# Designing a minibinder for the ribonuclease P protein

The target is the protein component of Brevibacillus ribonuclease P, an enzyme that processes precursor tRNA.

Target sequence: MHRSHRLKKNEQFQEVFQRGSSAANKQFVLYTAKQEGPAAFRAGISVSKKIGNAVIRNRVKRLIREAVARLEKRIPQGLDLVIIARPGVEAMSLEAIEQSLLHVMKRAKVIKQAPVHNGRKG

Its site spans several strands, with neighbouring helices and loops. A 76-residue minibinder meets it mainly through binder helices 3 and 4.

Starting binder: MTFLEELEQMSPEELIELSQELIDRAEELPGGEEAAELMRYIFENVVDALEDGDMQMARSYIMGQKVMLDEVEAQQ

Structure prediction before any mutation:
């Protein structure tokens, strides 16, 4: 995830919580808020000390950032996201993290539930 | 006074107590058990922030709990 897509510290996290809404699945809690202007999305990542030591937490953060980068074109402009990892995430592959993030983002209605290819209906 | 303004007047111990109270309130609502469970995970972030001396992040996480409680209350 490019640095330009990262939420700055405390104040921007607080603003997402002030104006945002939440969604969750087994691996993540996701808060989302609309920005005041049409700018690139930003995402902040929170990994509790209960998930693991600093090495584990940094690895989890890196995998989440990579998963967000893979989803970049699916995320609308003008959004701020706060991604909170839940226990169990530390055992997941990058692909599993990406699919779980996509799932929770769909629940939050921040990714268009794009029609998958539909060529199988008669 | 806004909820954030209330939080800004609280000590670390008061923030812990409020964070727990929000969880209890969510759990008491019909259909609030799932929100309460999620808020318990967020409580760990509140504790982490307070241990690090980061009062602003602790308050921010509590605001995140409040969003979940408000959403459950709105579904009543």

The target offers nonpolar surface at F13, F17, V29, Y31 and I84, hydroxyl groups at S22, S46 and S48, and positive charge at K49, K50 and R86. All structures and binding effects described here are computed, not measured in a laboratory.

1. If only mutations that improve binding are worth keeping, does Y41D qualify? It doesn't; predicted binding goes down. On binder helix 3, Y41 rests against target R86 and P87. The aspartate instead forms a salt bridge and a backbone hydrogen bond with target K49, and the binder sits differently, so the loss may reflect the whole rearrangement. The starting design remains the running best.

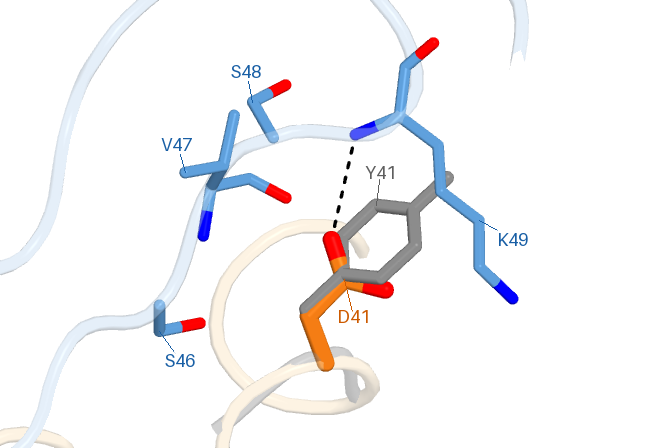
Y41D near target S48 and K49, with the old binder laid onto the new pose, the old side chain gray, the new one orange and target residues blue. Each close-up shows one of several predicted models, with close polar atoms joined by dashes; the description keeps to bonds found in a majority of the models.

2. How does D48S change binding? It erodes predicted binding and is dropped. Binder D48, on helix 3, hydrogen-bonds to target S48 and the backbone of target K49. Serine only grazes K49, suggesting that these bonds need aspartate's reach or its two acceptor oxygens.

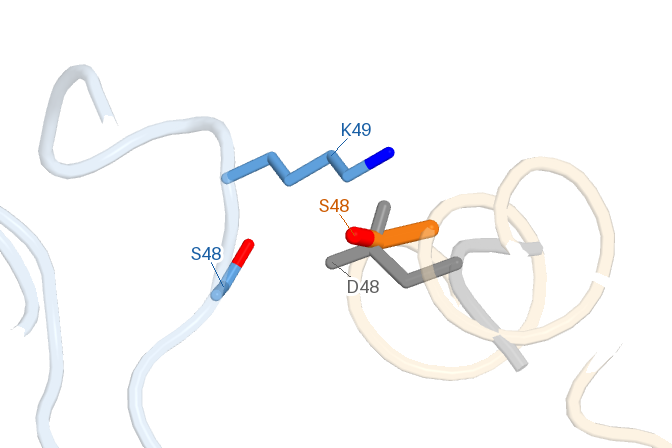
Binder mutation D48S beside target S48 and K49.

3. What is Y61L likely to do to binding? Likely diminish it greatly, so tyrosine stays. On binder helix 4, Y61 lies against target F17 and S46 and hydrogen-bonds to the latter. Leucine keeps only the F17 contact, suggesting that a nonpolar side chain cannot replace the ring and its hydroxyl.

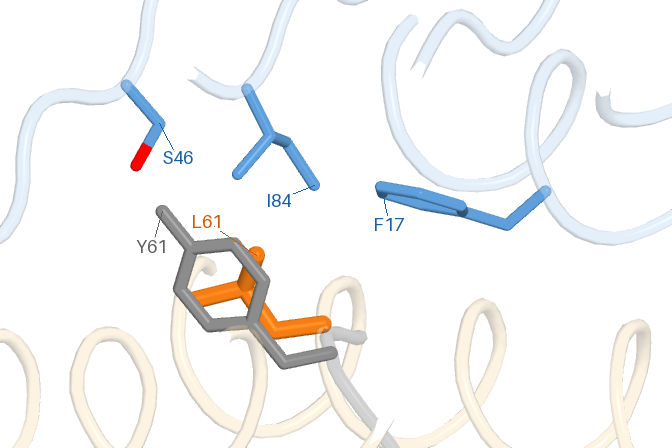
Y61L with target F17, S46 and I84.

4. Does E44N reduce the binder's affinity? No, predicted affinity increases, and this design becomes the running best. On helix 3, asparagine gives up glutamate's salt bridge to target K50 but still touches that lysine. Meanwhile, binder Y41 gains contact with target I84 and A85, including a hydrogen bond to the A85 backbone. That closer fit may outweigh the lost charge pair.

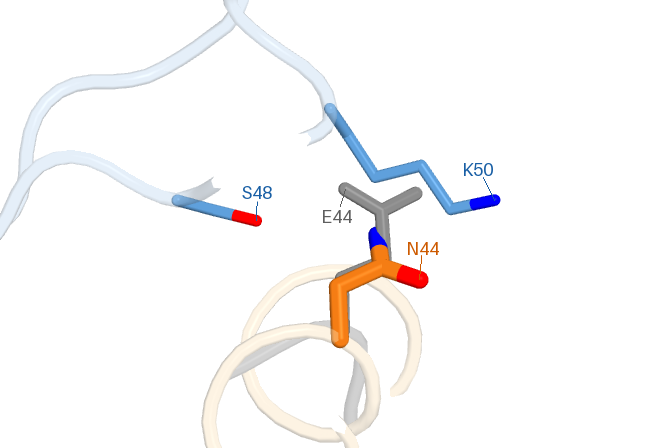
E44N beside target S48 and K50.

5. Does L4E earn a place by improving binding? It doesn't; predicted binding falls sharply. On binder helix 1, leucine touches target Q14, whereas glutamate meets target Q18. Binder Y41 also loses contact with target I84. The charge may disturb how the helices sit, though the contacts hardly explain so large a drop.

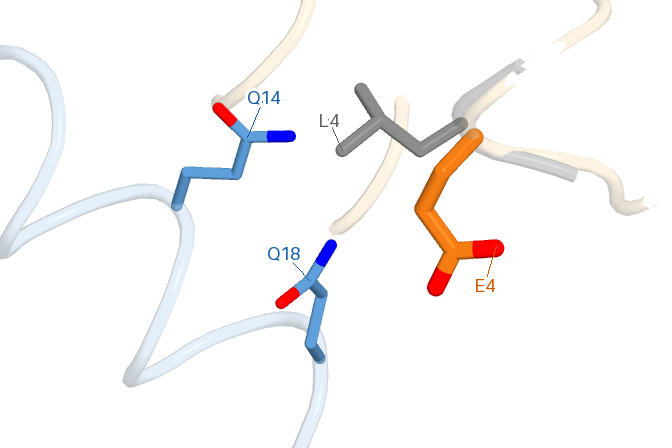
L4E with target Q14 and Q18.

6. What effect does Q56E have on binding? It weakens predicted binding and is set aside. Both side chains on binder helix 4 touch target N10, while target I84 trades its contact with binder Y41 for one with binder Y61. These changes offer no clear cause.

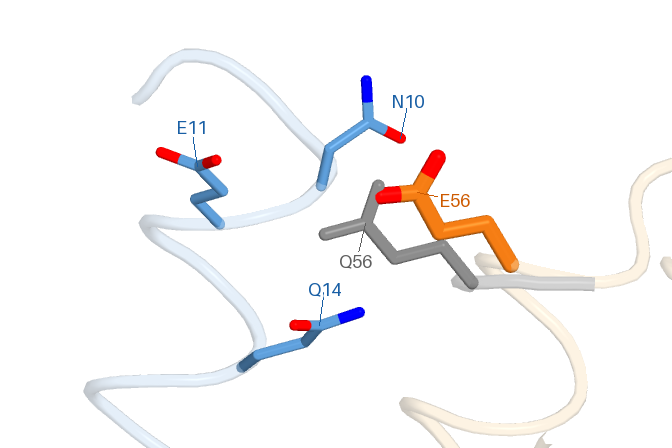
Q56E near target N10, E11 and Q14.

7. What should we expect from M68R? Binding is predicted to diminish, so methionine stays. On binder helix 4, M68 nestles against target S22, and arginine replaces that packing with a hydrogen bond. The bond may not repay the cost of drawing a charged group away from water.

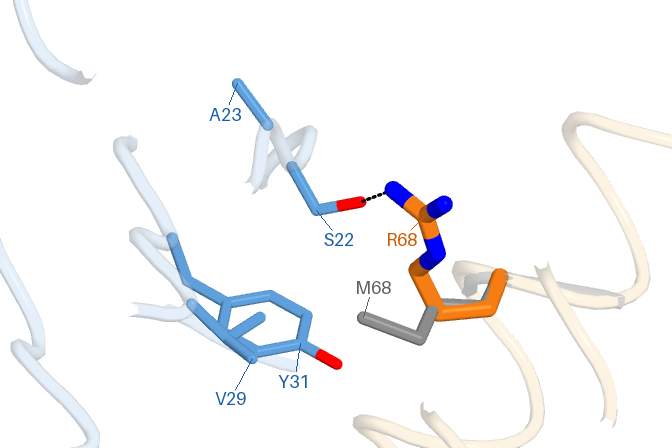
M68R with target S22, V29 and Y31.

8. Does G64L lower affinity for the target? Yes, predicted affinity drops steeply, and the mutation is discarded. The backbone of G64, on binder helix 4, hydrogen-bonds to target Y31. With leucine, the binder cannot be placed reliably. A plausible reading is that the helix lies too close to the target to admit a bulky side chain.

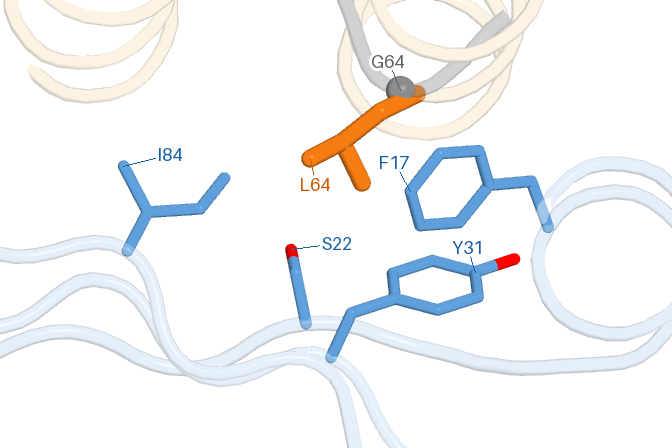
G64L among target F17, S22, Y31 and I84.

9. Does L38M qualify as an improvement? It doesn't; modelled binding is far weaker. On binder helix 3, L38 touches target A24 and R86. Methionine keeps both and adds target V29, while binder E37 gains a salt bridge to R86. The contacts leave the loss unexplained, a reminder that adding them need not help.

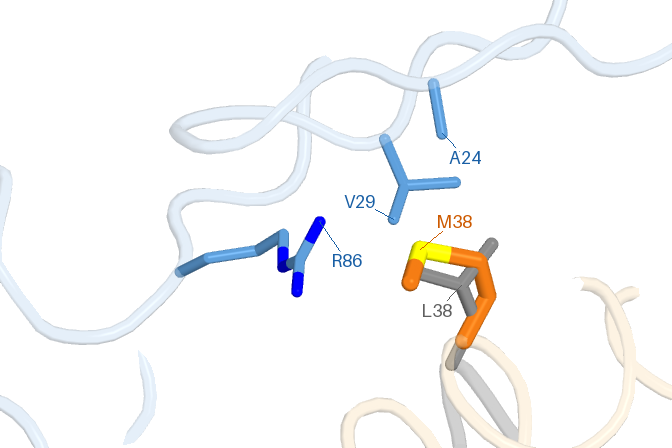
L38M with target A24, V29 and R86.

10. How does N45L alter binding? It boosts predicted binding, making E44N+N45L the running best. Asparagine on binder helix 3 only brushes target S46, S48 and I84, while leucine settles against all three. Binder Y41 also gains contact with target S48. Leucine probably fills a loosely packed spot and gives I84 a nonpolar partner.

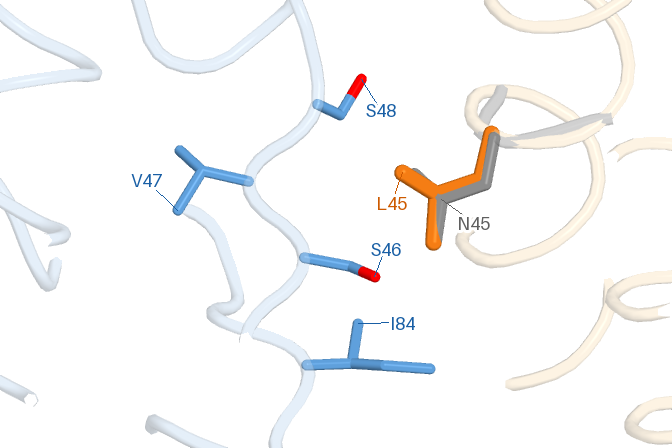
N45L beside target S46, S48 and I84.

11. What is L38A likely to do to binding? Likely very little, so the running best keeps leucine. Alanine gives up the packing against target A24 and R86, only skimming V29 and R86. Elsewhere, binder I42 reaches target I84, and binder S60 hydrogen-bonds to target Q14. Either such gains compensate, or leucine's contacts contribute little.

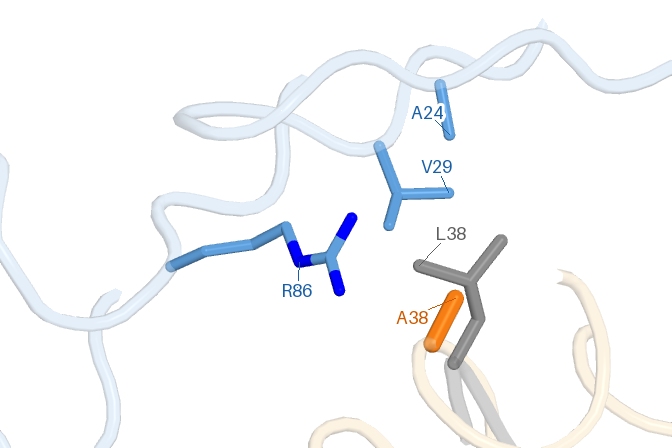
L38A with target A24, V29 and R86.

12. Does G64S reduce affinity? Yes, computed affinity decreases, so glycine stays. Serine preserves the backbone hydrogen bond to target Y31 and presses against target F17 and Y31. However, binder I42, M63 and V67 lose contact with target Y31, Q14 and S21, respectively. Even a small side chain seems to wedge the surfaces apart.

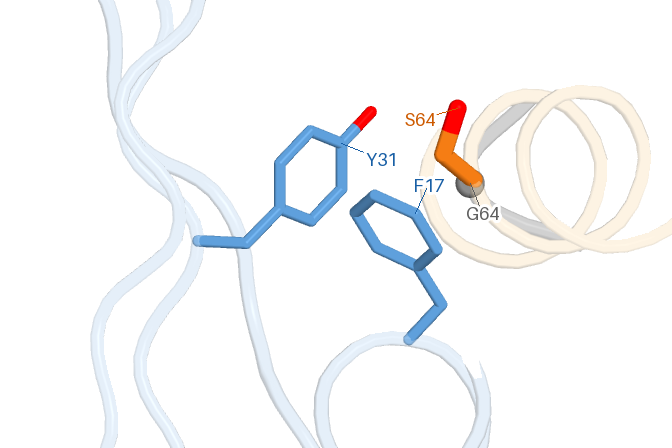
G64S beside target F17 and Y31.

13. With N45L now present, does M68R make the cut? It doesn't; predicted binding goes down again. Arginine once more swaps packing against target S22 for a hydrogen bond. The repeat supports the inference that this spot, near target V29, prefers an uncharged, nonpolar side chain.

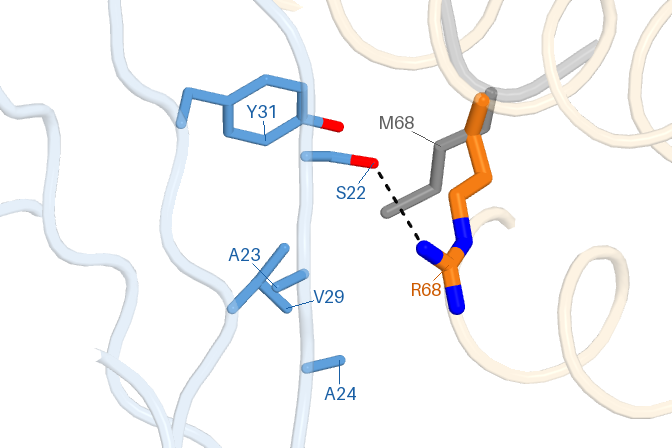
M68R near target S22, A24, V29 and Y31.

14. How does Y41D change binding when added to E44N+N45L? It strengthens predicted binding and joins the running best. Tyrosine's contacts with target S48 and I84 through P87 give way to a salt bridge with target R86. Binder L38 and M68 gain contact with target V29, and binder I42 with target I84. In design 1, this aspartate pairs with target K49 in a different pose and fares worse. The two earlier mutations may now hold helix 3 where aspartate can reach R86, though their separate roles in this are untested.

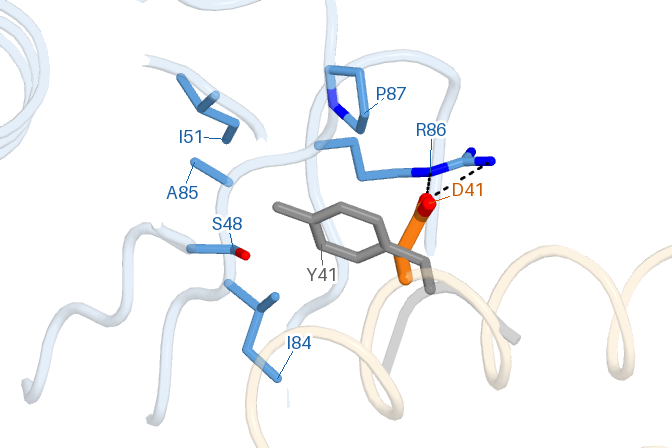
Y41D with target S48, I84, A85, R86 and P87.

15. What is the likely effect of G64D? A large loss of predicted binding, so it is not kept. Glycine allows a backbone hydrogen bond to target Y31, whereas aspartate yields no dependable model of the complex. It probably adds the cost of burying a charge among aromatic rings to the crowding inferred for leucine and serine.

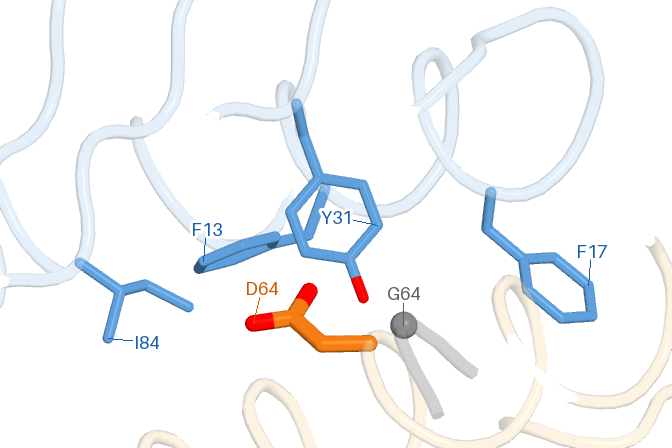
G64D among target F13, F17, Y31 and I84.

16. Does D54S cost the binder affinity? No, predicted affinity seems steady, and the running best is unchanged. This binder loop position makes only glancing contact with target N10 as either aspartate or serine, which may explain why the swap matters little.

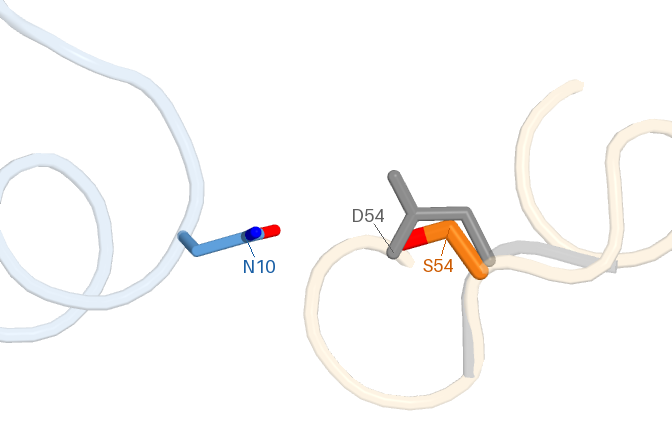
D54S near target N10.

The best design overall is Y41D+E44N+N45L. It is predicted to bind far better than the starting design, and its interface is modelled with confidence.

Final binder: MTFLEELEQMSPEELIELSQELIDRAEELPGGEEAAELMRDIFNLVVDALEDGDMQMARSYIMGQKVMLDEVEAQQ

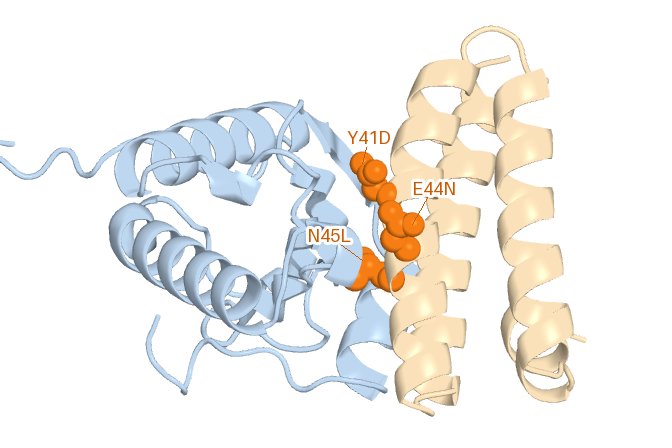
The whole final complex, with the target pale blue, the binder pale orange and the side chains of Y41D+E44N+N45L as orange spheres.

Along binder helix 3, the predictions favor a nonpolar side chain flanked by well-placed acids. L45 fits against target S46, S48 and I84, while binder D48 hydrogen-bonds to target S48 and the K49 backbone. Neutral asparagine is preferred to glutamate at binder position 44. An aspartate at 41, facing target R86, is favored with E44N+N45L present but not in the starting design.

Along helix 4, they favor tyrosine at 61 for target F17 and S46, glycine at 64 for a close approach to target Y31, and methionine at 68 beside target S22 and V29. They argue against a larger residue at binder position 64, glutamate at 4 or 56, arginine at 68, methionine at 38, serine at 48 and leucine at 61. Alanine at 38 and serine at 54 are tolerated. Overall, the target appears to reward a close fit, and its positive charge does not make every added acid useful.